Client: The target is an Rpn family recombination-promoting nuclease/putative transposase from Lactobacillus.

Target sequence: MDSKELEKQIEVAGITTDPIFNWVIEQDYNCRDLLRAILPELNIQTVKFETQKRLKFHPSMHGVIPDIYAIDNYDRVYDIELQMTQQNFLGKRVRYYFSMMDQSLLMKGKSYRYLPPTYLIFILPTDPLNQNLYRYDGSWHIKDFNNDPLQVEQKLVLLNANRNKGEITPRLQNFFELMHGRINTNDSFYKKTLKNTKLIQKEGKNLWTIK

Starting minibinder: MKITLKELKEIAKEFGVNLSFLSDSEDIEIILELEVSKGTKAIAQITYKGHKILVGLFKDKKTGEIKMRSISVKN

Modelled complex:
């Protein structure tokens, strides 16, 4: 038995969270900084978040576990999924994740007006739409209308971490490197993450390296 | 935090992952450690046949129980 068998077990179990990624993003400012790097247009200022939040509302239901579940200062809700392996049925998974988020957000007896805007962000290892873009955006359309005319307020963001060409910012590029377990200790994003972290090394300086 | 490979295999089973292919004599190295109010977070690394297995661990301060939170393989 080898490491490929373990990778298969992880995939089948739906365990998608990388330990290094999880360690880095668990700081509030790192989650906020990630969201600002992905969605600079939203002017996110503060974020509350949870990692590995289980969404399951009935024992026989197929549950979901967002890698990062976050709410910003405008009450927009985010689910960020780091997908280190290629997954089949991305469209059906997107649909199901949005449904699970909505069920967690609207309690019985509350008006539909209380459903907040939701963002589902998938960071993917391969190009999901083969257009060589680092980012694809999805929203509701009615044919011949623009920009979600019914105000459904569900936004899909697909990030292609396998392709780094184009006008990707250094901050987002460094985040894609995180998917490979690499941390640039000179980036201020990661300096905050390393504050108060005890690095345990066999030799050398107080630097962390993982190949 | 201190953990043996035998203990790691037990908590991996609870997490849903079978690590029985690892010998109990394999080296396990804690590479990151952070104390928080409810316990201690750590990342352990195991080198196996040229690959690195990374495991996220949490030790509960109140009970002393260690649980696995994440796992990945780096090639």
């Amino acid at each position: 038995m080898d490491s490929k068998e373990l990778e298969k077990q992880i995939e089948v179990a739906g365990i998608t969270t990388d330990p290094i990624f999880n360690w880095v993003i668990e700081q509030d400012y790192n989650c906020r900084d990630l969201l600002r790097a992905i969605l600079p247009e939203l002017n996110i200022q503060t974020v509350k978040f949870e990692t590995q939040k289980r969404l399951k509302f009935h024992p026989s239901m197929h549950g979901v576990i967002p890698d990062i579940y976050a709410i910003d200062n405008y009450d927009r809700v985010y689910d960020i999924e780091l997908q280190m392996t290629q997954q089949n049925f991305l469209g059906k998974r997107v649909r199901y994740y949005f449904s699970m988020m909505d069920q967690s957000l609207l309690m019985k007896g509350k008006s539909y007006r209380y459903l907040p805007p939701t963002y589902l962000i998938f960071i993917l290892p391969t190009d999901p739409l083969n257009q060589n873009l680092y980012r694809y955006d999805g929203s509701w359309h009615i044919k011949d209308f623009n920009n979600d005319p019914l105000q459904v307020e569900q936004k899909l963001v697909l990030l292609n971490a396998n392709r780094n060409k184009g006008e990707i910012t250094p901050r987002l590029q460094n985040f894609f490197e995180l998917m490979h377990g690499r941390i640039n200790t000179n980036d201020s994003f990661y300096k905050k993450t390393l504050k108060n972290t005890k690095l345990i090394q066999k030799e050398g300086k107080n630097l962390w390296t993982i190949k | 935090m201190k953990i043996t490979l035998k203990e790691l295999k037990e908590i991996a089973k609870e997490f849903g992952v079978n690590l029985s292919f690892l010998s109990d004599s394999e080296d396990i190295e804690i590479i990151l450690e952070l104390e928080v109010s409810k316990g201690t977070k750590a990342i352990a690394q195991i080198t196996y046949k040229g690959h690195k297995i990374l495991v996220g661990l949490f030790k509960d301060k109140k009970t002393g129980e260690i649980k696995m939170r994440s796992i990945s393989v780096k090639n």

Consultant: All structures and binding changes here are computed, not measured.

Client: Binder Asn18 and Arg69 make backbone hydrogen bonds to target Gln9 and Gln52; binder Leu54 touches target Pro19, Ile20 and Ile210. What happens with Asn18Gly, Leu54Glu and Arg69Lys?

Consultant: Predicted binding gets far weaker, with no reliable pose. Burying glutamate among nonpolar residues may be costly, though no swap is isolated.

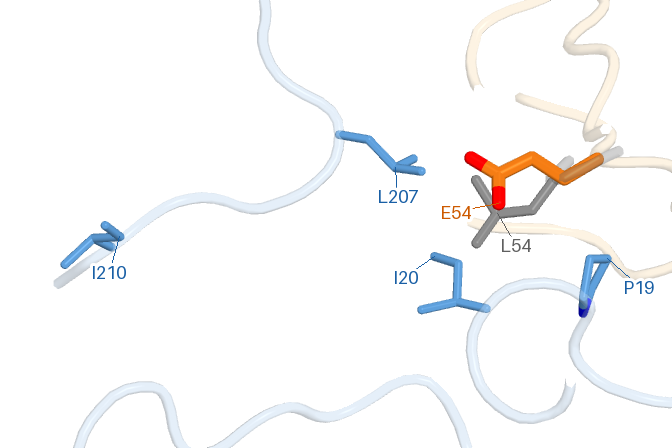
Leu54Glu near target Pro19, Ile20 and Ile210, with the old side chain gray, the new orange and target residues blue. Throughout, dashed lines are the polar contacts of just the one model drawn; some don't hold up in repeat predictions, and the text doesn't count them.

Client: Binder Ile31 touches target Ile210, while Lys41 meets target Trp23 and Glu26. How do Ile31Val and Lys41Pro change binding?

Consultant: They erode predicted binding sharply, leaving the pose uncertain. Proline cannot keep lysine's salt bridge and probably disrupts its strand.

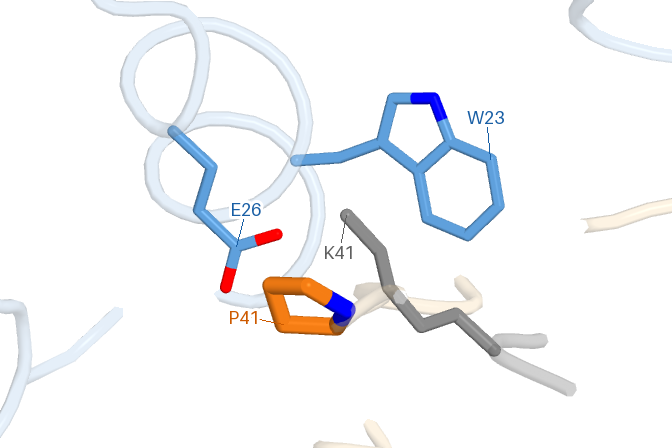
Lys41Pro overlaid on the earlier pose, beside target Trp23 and Glu26.

Client: Phe15Trp, Phe21Arg and Ile71Leu replace residues touching target Ile15, Met1 plus Leu6, and Ile10, respectively. This variant beats the running best: agree or disagree?

Consultant: Disagree; it is predicted to bind worse. Binder Trp15 and Leu71 keep their partners, while Arg21 trades target Leu6 for a salt bridge to target Glu5, perhaps a poor exchange for nonpolar packing.

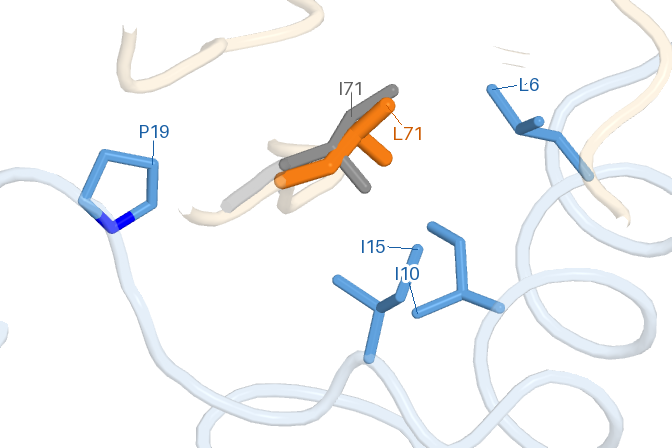
Ile71Leu near target Ile10 and Ile15.

Client: Binder Ile43 rests against target Pro19, Ile20 and Trp23, and binder Val73 against target Leu6 and Glu7. Would Ile43Trp and Val73Phe strengthen the grip?

Consultant: No, the modelled grip weakens greatly, and no dependable pose emerges. The rings may be too bulky.

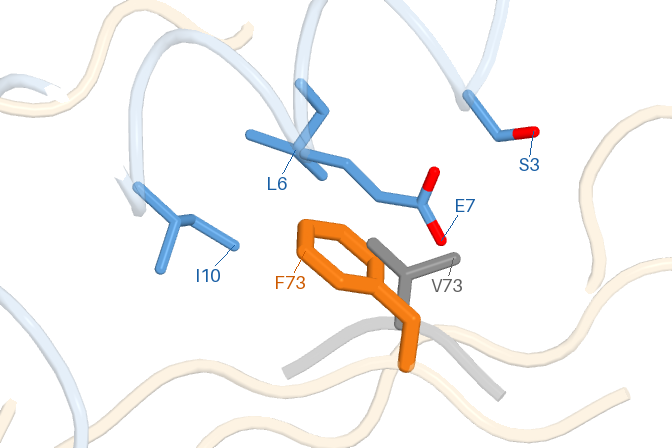
Val73Phe overlaid on the earlier pose, beside target Leu6 and Glu7.

Client: Binder Leu34 touches target Trp23; binder Ser72 and Lys74 bond with target Asp18. What happens with Leu34Gln, Ser72Gln and Lys74Arg?

Consultant: Predicted binding improves, giving a new running best. Binder Gln34 hydrogen-bonds to target Gln27, Thr197 and the Lys195 backbone. Binder Gln72 touches target Asp18 without serine's hydrogen bond. Binder Arg74 keeps the salt bridge and reaches target Ile20, Met84 and the Met179 backbone. The added polar bonds plausibly help.

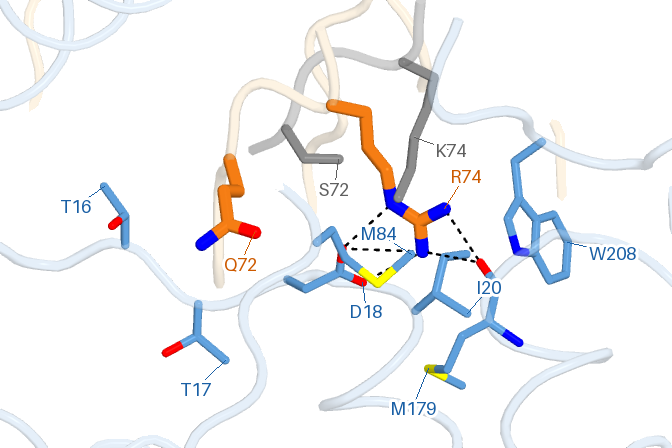
Lys74Arg and Ser72Gln near target Asp18, Met84 and Met179.

Client: How do Gln34Met, Val55Ala and Arg74Glu change binding? They replace two of those new residues, plus a valine grazing target Pro19.

Consultant: They erode predicted binding severely, with no trustworthy pose. Methionine lacks glutamine's hydrogen-bonding amide, and glutamate probably repels target Asp18.

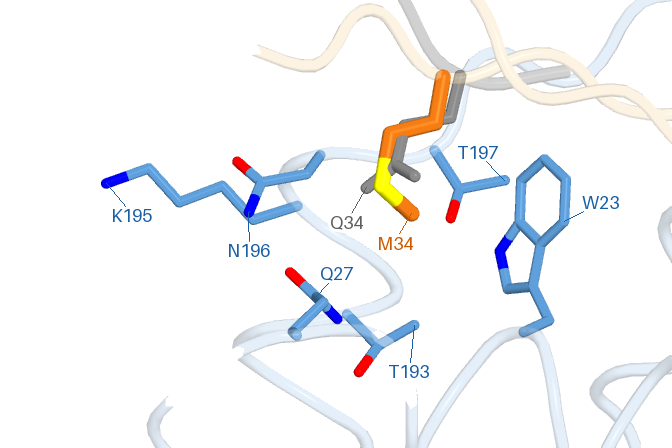
Gln34Met near target Gln27, Lys195 and Thr197.

Client: Binder Phe21 now touches target Leu6, Gln9 and Ile10; binder Leu32 touches target Trp23, Thr197, Leu199 and Trp208. Phe21Met with Leu32Ile binds better: agree or disagree?

Consultant: Agree, by prediction, and both carry forward. Binder Met21 keeps target Gln9 and Ile10, binder Ile32 loses only target Thr197, and binder Gln45 gains a hydrogen bond to target Lys211's backbone. The fit may be easier, but the contacts don't clearly explain the gain.

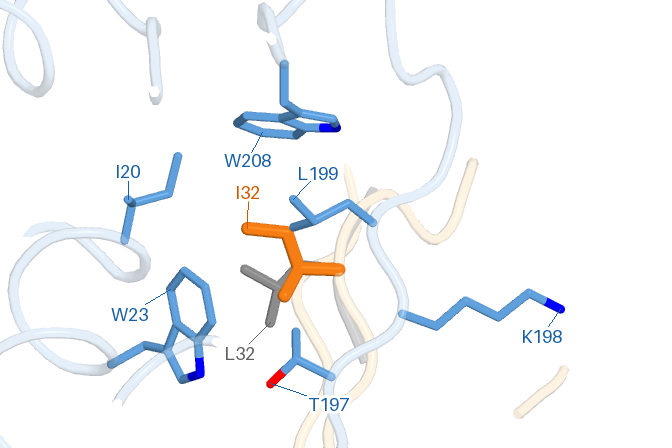
Leu32Ile near target Trp23, Leu199 and Trp208.

Client: Binder Val17 brushes target Ile10, while binder Tyr48 and Ile53 contact target Leu6. Would Val17Tyr, Tyr48Ile and Ile53Phe tighten the grip?

Consultant: No, the computed grip is far weaker and the pose unresolved. The new rings may crowd this target helix.

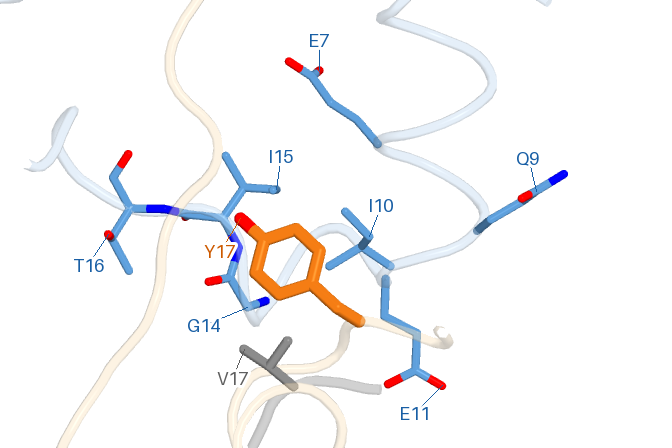
Val17Tyr overlaid on the earlier pose, near target Ile10.

Client: Binder Phe15 touches target Thr16, binder Ile32 sits by the target's tryptophans, and binder Glu33 pairs backbones with target Lys198. What happens with Phe15Tyr, Ile32Phe and Glu33Ala?

Consultant: Predicted binding gets much weaker. Binder Tyr15 meets target Ile15, binder Phe32 adds target Ile20 and Thr197, and binder Ala33 keeps the backbone bond. These contacts don't explain the loss; touching more need not mean fitting better.

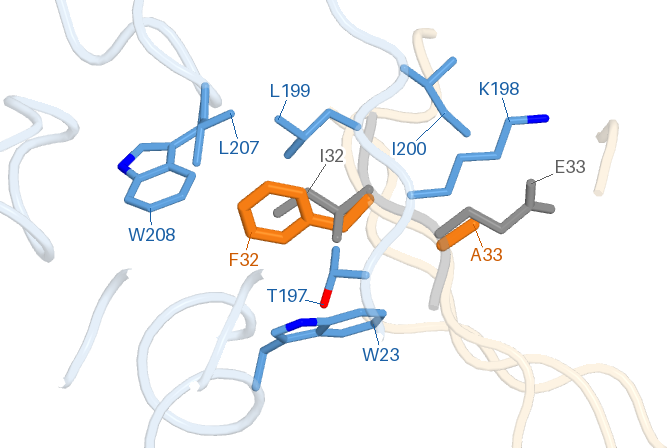
Ile32Phe and Glu33Ala near target Trp23, Lys198 and Trp208.

Client: Binder Gln72 touches target Asp18, Met84 and the Thr16 backbone. How does Gln72Ser, with Ile32Arg at the tryptophan patch, change binding?

Consultant: The pair erodes modelled binding badly. The pose shifts, binder Arg32 retains only target Trp23, and binder Ser72 hydrogen-bonds to target Asp18. Charge probably suits that nonpolar patch poorly.

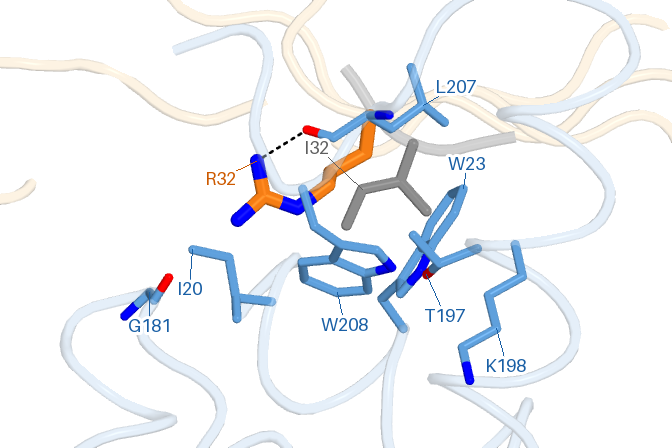
Ile32Arg near target Trp23 and Trp208.

Client: Binder Ile30 skims target Ile200; binder Val55 and Gly56 skim target Pro19. Ile30Val, Val55Leu and Gly56Asp beat the running best: agree or disagree?

Consultant: Disagree; expected binding is worse. Binder Val30 and Leu55 stay peripheral, while Asp56 contacts target Pro19 and hydrogen-bonds to target Asn22. Binder Gln34 loses hydrogen bonds, however, which may outweigh the gains.

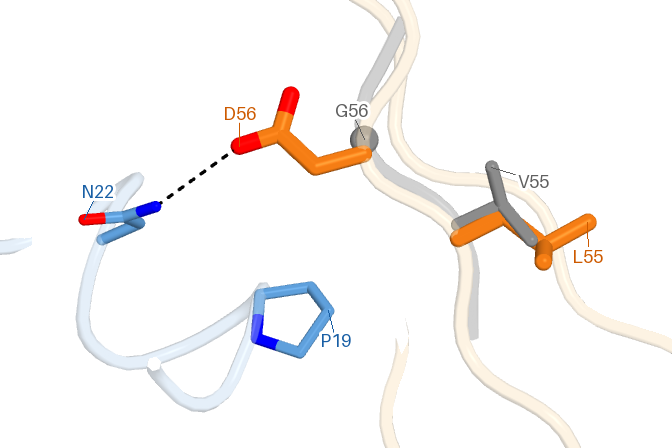
Gly56Asp and Val55Leu near target Pro19 and Asn22.

Client: Binder Asn18 now pairs backbones with target Ile10, and binder Ile53 touches target Leu6. Would Asn18Gln and Ile53Gln strengthen the grip?

Consultant: No, the predicted grip weakens. Binder Gln53 still meets target Leu6, but binder Gln18 only grazes target Gln9, and binder Leu19 and Met21 lose target Ile10. Their loop may sit less snugly.

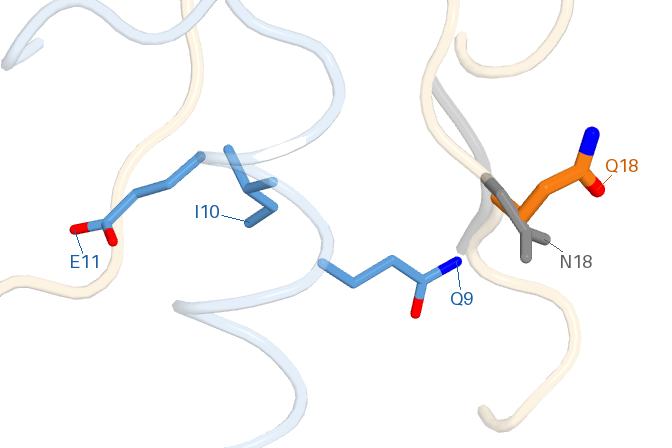
Asn18Gln near target Gln9 and Ile10.

Client: Binder Leu54 covers target Pro19, Ile20 and Ile210; binder Arg69 bonds with target Glu26 and Gln52. What happens in a trial of Leu54Ala and Arg69Val?

Consultant: Computed binding falls steeply. Binder Ala54 reaches only target Pro19, and binder Val69 hardly meets target Gln52. Lost packing and a lost salt bridge could both contribute.

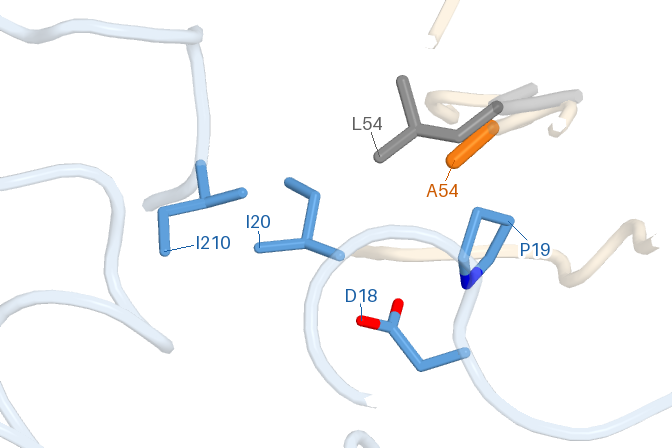
Leu54Ala near target Pro19, Ile20 and Ile210.

Client: Binder Glu33 pairs with target Lys198's backbone, binder His51 meets target Met1, Asp2, Ser3 and Leu6, and binder Lys52 touches target Ile210 and Lys211. How do Glu33Tyr, His51Phe and Lys52Leu change binding?

Consultant: They boost predicted binding and carry forward. Binder Tyr33 keeps the backbone bond, adds a hydrogen bond to target Lys198, and lies against it and target Ile200. Binder Phe51 touches target Asp2 and Ser3, while binder Leu52 covers target Trp208, Thr209 and Ile210. Broader nonpolar packing likely helps.

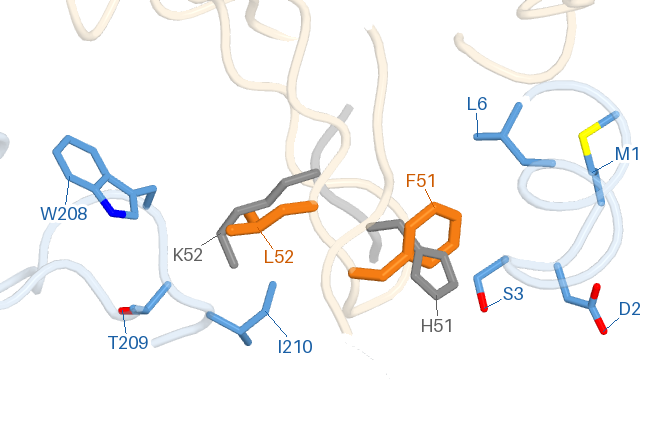
His51Phe and Lys52Leu near target Asp2, Ser3, Trp208 and Ile210.

Client: Binder Val17 and Ile53 touch target Ile10 and Leu6, respectively; binder Val55 grazes target Pro19. Val17Ala, Ile53Leu and Val55Ala make a better binder: agree or disagree?

Consultant: Disagree; modelled binding is worse. Both alanines make only glancing contact, and binder Leu53 moves to target Ile10. Thinner packing may be responsible.

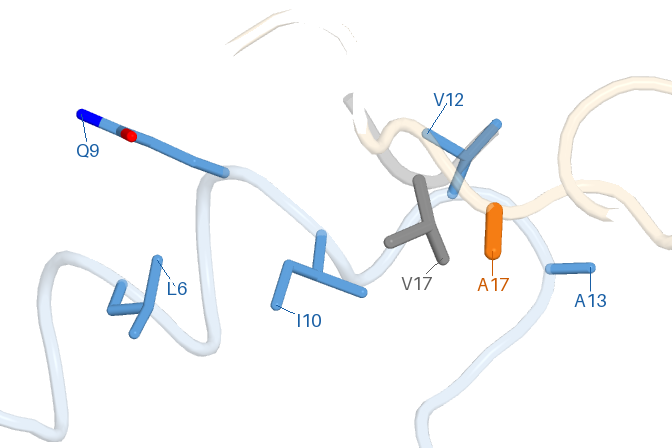
Val17Ala near target Ile10 and Val12.

Client: Which design is best overall?

Consultant: The one carrying Phe21Met, Leu32Ile, Glu33Tyr, Leu34Gln, His51Phe, Lys52Leu, Ser72Gln and Lys74Arg. It is predicted to bind far better than the start, with a confidently modelled interface.

Final sequence: MKITLKELKEIAKEFGVNLSMLSDSEDIEIIIYQEVSKGTKAIAQITYKGFLILVGLFKDKKTGEIKMRSIQVRN

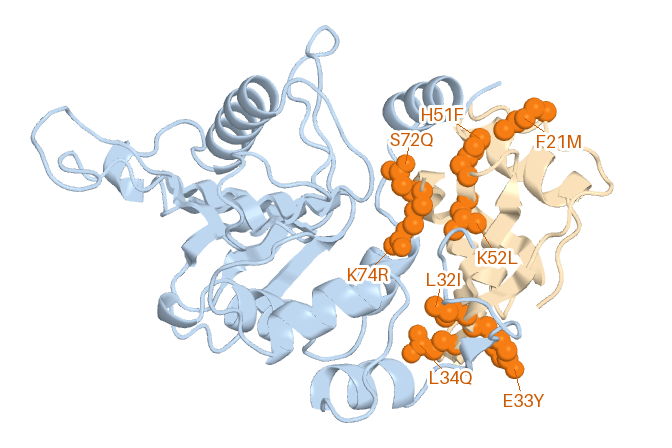
The final complex, with the target pale blue, the binder pale orange and changed side chains as orange spheres.

Client: What does this target want from a binder?

Consultant: Every trial combines swaps, so individual preferences are inferences. The predictions favor medium-sized nonpolar side chains: binder Ile32 against target Trp23, Leu199 and Trp208, binder Ile43 and Leu54 over target Pro19, and binder Leu52 beside target Ile210. Binder Val17, Ile53 and Val73 cover the target helix bearing Leu6 and Ile10.

Around that core, they favor binder Tyr33 along the target's Lys198 strand, binder Gln34 hydrogen-bonding to target Gln27, and positive charges facing target acids: binder Arg74 at target Asp18, and binder Lys41 and Arg69 at target Glu26.

They disfavor charge at binder positions 32 and 54, an acid at 74, proline at 41, bulky rings at 17, 32, 43, 53 or 73, and trimming 17 or 54 to alanine.